Designing a minibinder against a Tissierellia ATP-cone protein

The target is an ATP-cone domain-containing protein from Tissierellia bacterium.

Target sequence: MNVIKKNGRQESFQADKLALSAINTAGDLSQTITNKEGQMIAADVFKIVRQIRGDDGLTSVYELRTILGNVLKQFGYKRVAQHYLCGGLEP

Starting binder sequence: MLTEKEAEKVIKKLEKIGFSRSQAENYFQKYSEAMGGLFEKSEDLSKLIIKEAKFDAKLYKEHGPSELLEQ

Computed backbone of the complex, before any changes:
Amino acid sequence: MNVIKKNGRQESFQADKLALSAINTAGDLSQTITNKEGQMIAADVFKIVRQIRGDDGLTSVYELRTILGNVLKQFGYKRVAQHYLCGGLEP
Amino acid sequence: MLTEKEAEKVIKKLEKIGFSRSQAENYFQKYSEAMGGLFEKSEDLSKLIIKEAKFDAKLYKEHGPSELLEQ
């Protein structure tokens, strides 16, 4: 699974980076997402993207941000999701 | 879930981007199956599908059709 960045470069999908993005975004709001919960969130994002794009598929940063934000809502982290989607941070 | 009217609107927009009817229907179906229950607002799913279709169309011109467009 590869991701196209804004500059046109391709990078491999890294679930740990998604988990860290979620944890750091929660921290900005004084909320705690545990490392275990962050990994579960990232795994859900990967599962959804793979269902759409396939195992060797190519996705965009926008698609990943949109999916991550909505998975955060599913876990009950609506404020974290809003903050993440309104920020500028890359996953 | 998107209604039939919402789905047809999205599929027509995909066709305007350059998808065949068959490609547009398959593309829409894959997104709807994967993410239909994830979004609170159906318009947010529609926006994602259209934005990603434009992204794929650009890649399609540079790299050839993706697996999603071939079905």

All structures here are computer models, and every effect on binding is predicted from them rather than measured.

Step 1. The starting binder takes four mutations: K to Y at position 30, E to R at 33, L to I at 38 and F to N at 39. K30 and E33 graze target I52 and Q51 respectively, L38 rests on target N70, V71 and Q74, and F39 on target T66 and N70. The set is predicted to impair binding and is dropped. The variant cannot be placed reliably on the target, so the cause is unclear.

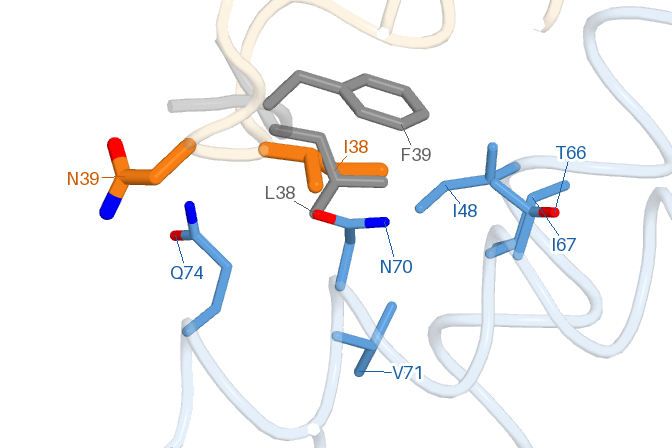
Binder L38 to I and F39 to N, overlaid on the earlier pose, with old side chains gray, new ones orange and target residues, including N70, V71 and Q74, blue. In every panel, a dashed line is a polar contact in that particular model; only those that persist from model to model count as bonds in the text.

Step 2. Binder M to F at position 35 replaces a helix 2 side chain lying against target I48, I52 and I67. This is predicted to impair binding, so M35 stays. No dependable pose emerges, but a rigid ring may fit these branched side chains less well than flexible methionine.

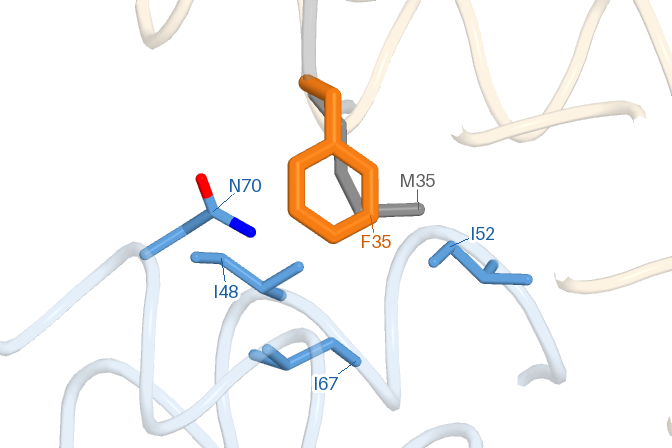
Binder M35 to F, beside target I48, I52, I67 and N70.

Step 3. The binder mutations are F to H at position 39, L to F at 48, E to D at 52 and F to L at 55. F39 touches target T66 and N70, L48 target Y62 and T66, and F55 target I4, T59 and S60. E52 forms a salt bridge with target R53 and a hydrogen bond with S60, close to the like-charged target E63. Predicted binding is impaired, and the starting design stands. With the pose uncertain, no single mutation can be blamed.

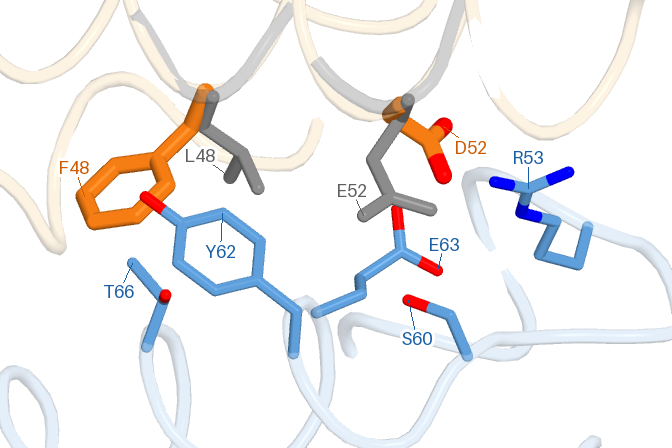
Binder E52 to D and L48 to F, overlaid on the earlier pose near target R53, Y62, E63 and T66.

Step 4. In binder helix 4, L to V at position 68 alters a contact with target I52 and R53. The mutation is predicted to impair binding and is discarded. Valine may be too short to reach them, though there is no trustworthy pose to check.

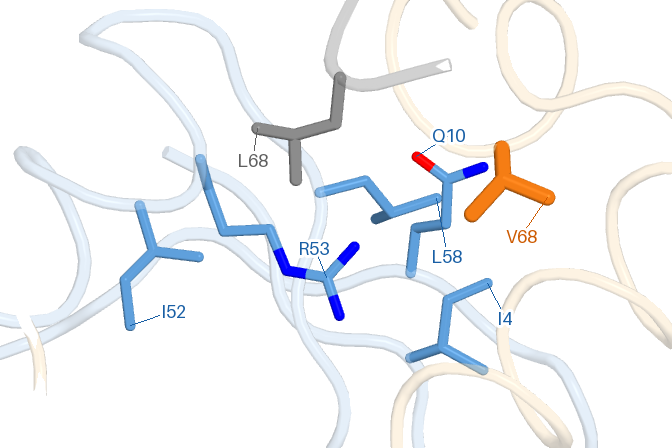
Binder L68 to V, overlaid on the earlier pose near target I52, R53 and L58.

Step 5. This step combines binder Y to F at position 31, F to N at 39, E to D at 40 and L to I at 68. Y31 lies on target I52 and hydrogen-bonds to target R53 and E63, while E40 pairs with target K78. F39 meets target T66 and N70, and L68 target I52 and R53. The combination impairs predicted binding and is set aside. Removing the tyrosine hydroxyl could contribute, but the pose is unresolved.

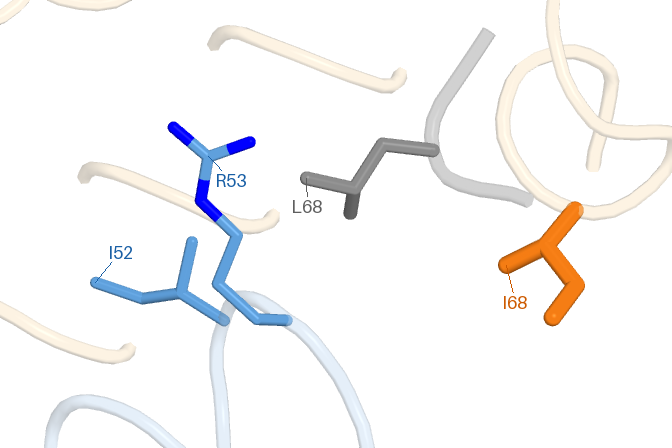
Binder L68 to I, overlaid on the earlier pose beside target I52 and R53.

Step 6. The binder receives Y to W at position 31, G to H at 64 and E to N at 70. Only Y31 has steady target partners: I52, R53 and E63. The set is predicted to improve binding and becomes the best design so far. W31 lies across target I52, E63 and I67, and the pose shifts. Binder K30 settles on target I52, M35 trades target I52 for N70, K51 leaves target Y62, and E52 swaps packing against target E63 for a hydrogen bond to T66. The broader ring plausibly repays the lost tyrosine hydrogen bonds, although its effect is not isolated.

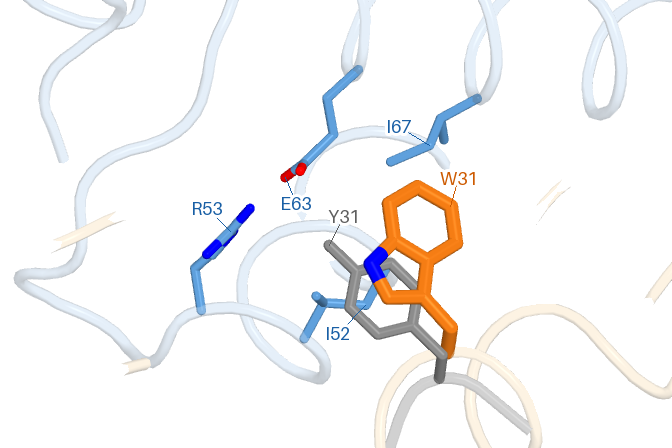
Binder Y31 to W, with target I52, R53, E63 and I67.

Step 7. The binder mutations are F to M at position 39, F to Y at 55, D to M at 56 and K to E at 58. In the shifted pose F39 contacts target N70, F55 and, faintly, K58 meet target Y62, and D56 pairs with target R53 near E63. Binding is predicted to be greatly impaired, and nothing is kept. The pose is unreliable, but losing the D56 salt bridge is one possible cost.

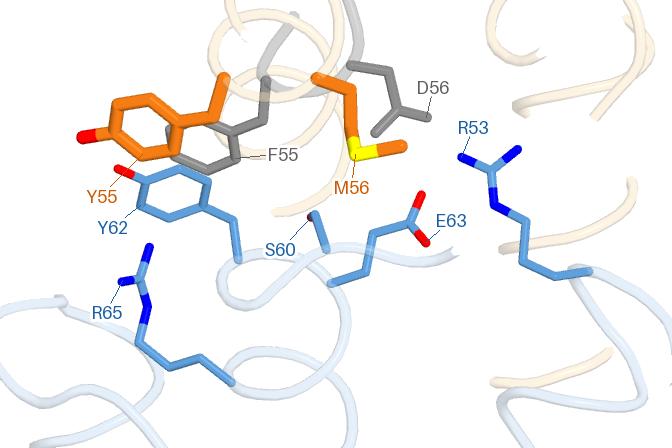
Binder D56 to M and F55 to Y, near target R53, Y62 and E63.

Step 8. Binder F to M at position 39, the loop contact with target N70, is now made alone. It too is predicted to impair binding sharply, so F39 stays. No clear pose results, but the loop may need a flat aromatic face. This mutation could account for step 7 by itself, leaving the other three unjudged.

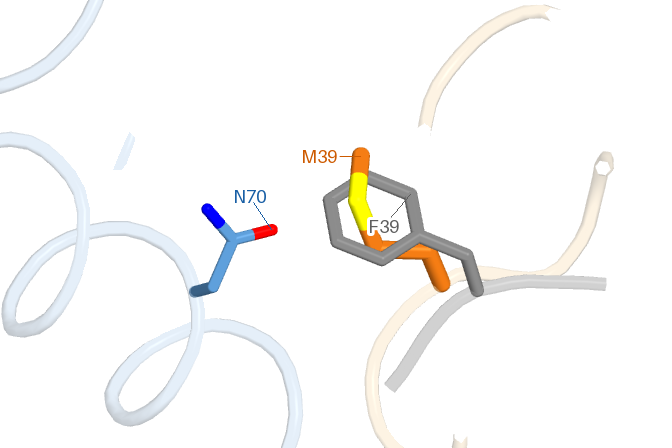
Binder F39 to M, beside target N70.

Step 9. Binder helix 3 takes E to Q at position 52, L to V at 59 and Y to F at 60. E52 hydrogen-bonds to target T66, L59 leans on target Y62, and Y60 has no consistent partner. Predicted binding is essentially unchanged, so the step 6 design remains. Q52 keeps the bond and meets target E63, V59 touches target I4 and Y62, and F60 reaches target I4, R53, L58 and T59. These extra contacts bring no evident gain.

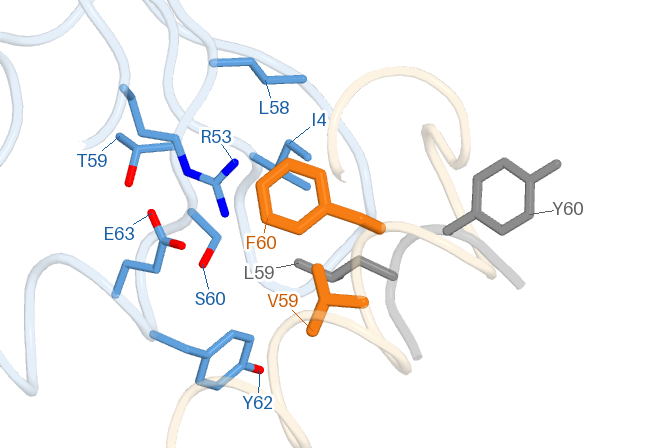
Binder Y60 to F and L59 to V, near target I4, R53, L58 and Y62.

Step 10. Binder A to L at position 34 changes a residue facing target Q51 and I52. It is predicted to impair binding severely and is dropped. Although the pose is uncertain, the helices probably sit too close here to admit leucine.

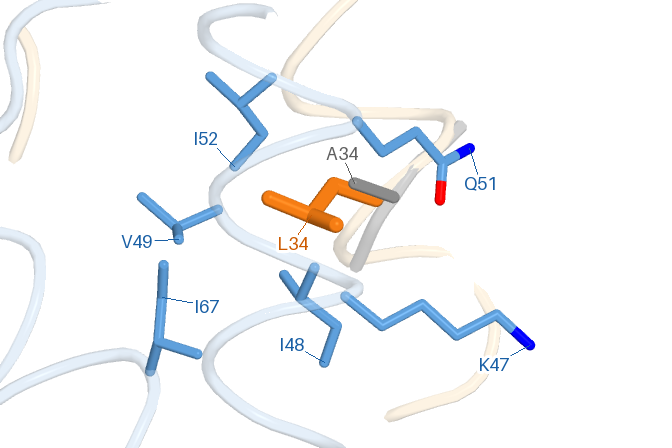
Binder A34 to L, overlaid on the earlier pose near target I48, Q51 and I52.

Step 11. The binder takes E to D at position 33, K to N at 58, L to I at 59 and E to Y at 62. L59 rests on target Y62, while E33, K58 and E62 only brush target Q51, Y62 and K6 respectively. The set is predicted to impair binding and is not retained. N58 and the new tyrosine make no lasting contact, and I59 merely skims target S60 and Y62, though binder H63 gains target I4. Looser packing at 59 may be responsible.

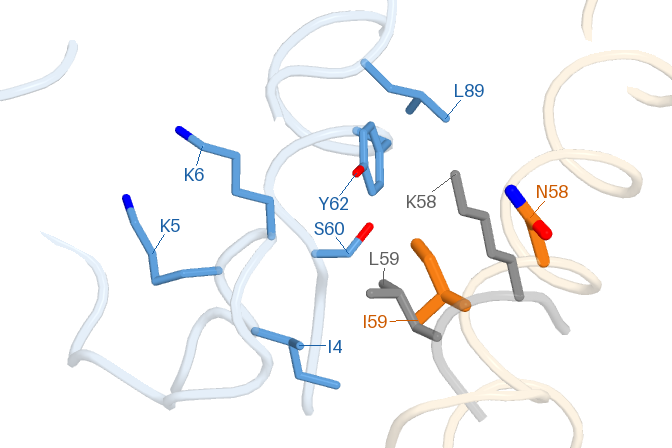
Binder L59 to I and K58 to N, near target I4, S60 and Y62.

Step 12. Binder K to I at position 30 accompanies L to W at 48, F to W at 55 and E to W at 62. The old residues touch target I52, T66, Y62 and, lightly, K6, in that order. Predicted binding is heavily impaired, and all four are discarded. Three tryptophans may crowd helix 3's face, but no reliable pose shows this.

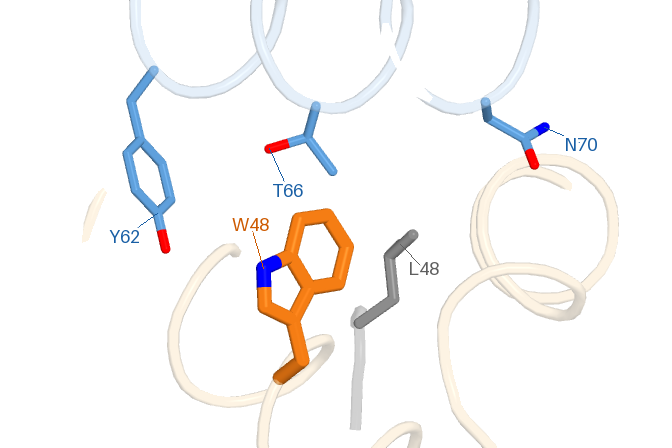
Binder L48 to W, with target Y62, T66 and N70.

Step 13. The binder mutations are W to L at position 31, L to S at 38, K to M at 51 and H to L at 63. W31 covers target I52, E63 and I67, L38 meets target N70 and Q74, and K51 grazes target L85. H63 hydrogen-bonds to the target backbone at K6 and G8. The set is predicted to impair binding greatly and is dropped. The pose is undetermined; lost nonpolar bulk and lost hydrogen bonds are both plausible causes.

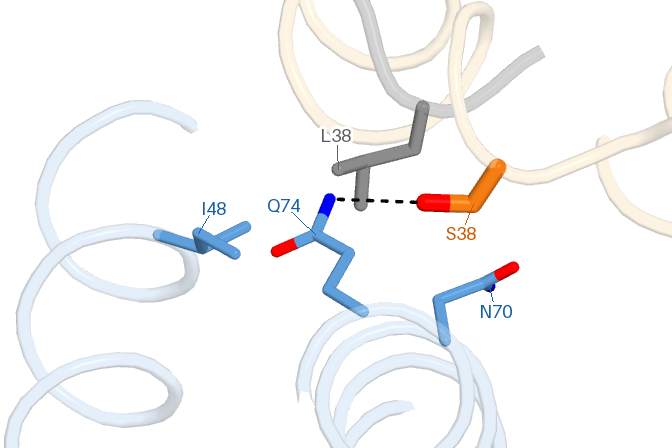
Binder L38 to S, with target I48, N70 and Q74.

Step 14. Binder E to Q at position 52, L to V at 59 and Y to F at 60 return, joined by F to L at 55. E52 bonds to target T66, F55 and L59 share target Y62, and Y60 lacks a steady partner. This is predicted to improve binding, and all four carry forward. Q52 keeps its bond and touches target E63, L55 reaches target L89, V59 stays on target Y62, and F60 has no stable contact. Binder D56 and H63 add packing against target E63 and I4 respectively. Only L55 separates this from step 9, suggesting that a smaller aliphatic residue suits this background.

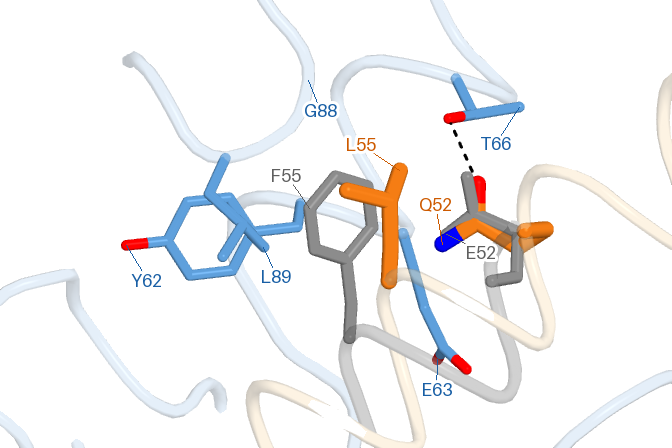
Binder E52 to Q and F55 to L, near target Y62, E63, T66 and L89.

Step 15. The binder receives L to W at position 38, L to Y at 55 and Q to D at 71. L38 contacts target N70 and Q74, L55 target L89, and Q71 target R53. Binding is predicted to be strongly impaired, so the step 14 design stands. W38 finds target I48, V71 and Q74, but Y55 and D71 disengage. Binder F39, Q52 and H63 lose packing on target N70, T66 and I4 respectively, perhaps because the larger rings unseat the binder.

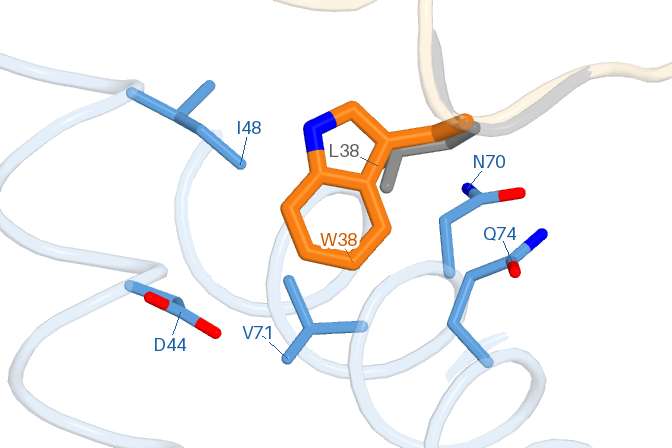
Binder L38 to W, near target I48, N70, V71 and Q74.

Step 16. Binder L to I at position 55 reshapes the side chain touching target L89. The mutation is predicted to improve binding and is kept. I55 lies against target Y62, and binder V59 takes over from H63 on target I4. Since size is unchanged, branching nearer the backbone probably gives a better fit to the tyrosine ring.

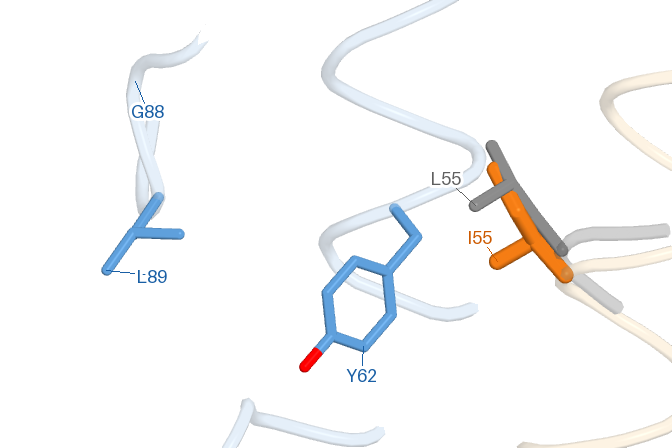
Binder L55 to I, with target Y62, G88 and L89.

The step 16 design is the best overall, with a confidently modelled interface and predicted binding far better than at the start. It carries W31, H64 and N70 from step 6, Q52, V59 and F60 from step 14, and I55.

Final binder sequence: MLTEKEAEKVIKKLEKIGFSRSQAENYFQKWSEAMGGLFEKSEDLSKLIIKQAKIDAKVFKEHHPSELLNQ

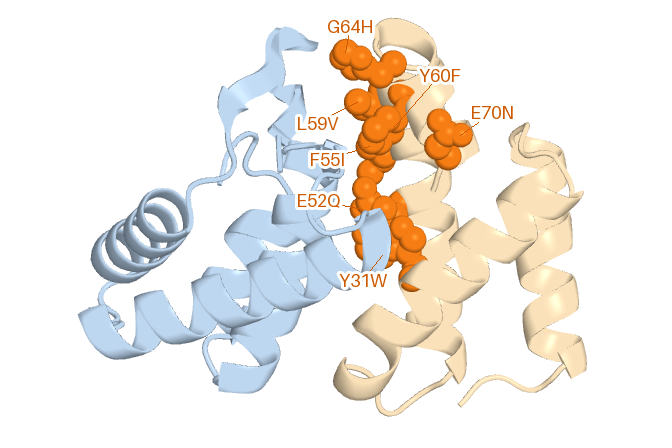
The final complex, with the target pale blue, the binder pale orange and side chains that differ from the start as orange spheres.

The predictions favor nonpolar cover for target I48, I52 and I67 from binder helix 2: a broad aromatic at 31, a small residue at 34 and flexible methionine at 35. Beside them, binder L38 and an aromatic F39 meet target N70.

On binder helix 3, they favor L48 and a hydrogen-bonding Q52 against target T66, an acidic D56 opposite target R53, and compact, branched I55 and V59 against target Y62. Binder F60 and H64 cover target I4 and L58 in the final model, though their contacts vary between designs. Single mutations support the choices at 34, 35, 39 and 55, and L68 in the starting pose; the rest depend on grouped mutations and modelled contacts.

The predictions argue most clearly against leucine at binder position 34 and methionine at 39, then phenylalanine at 35 and valine at 68. More tentatively, they disfavor bulky rings at 38, 48 and 55.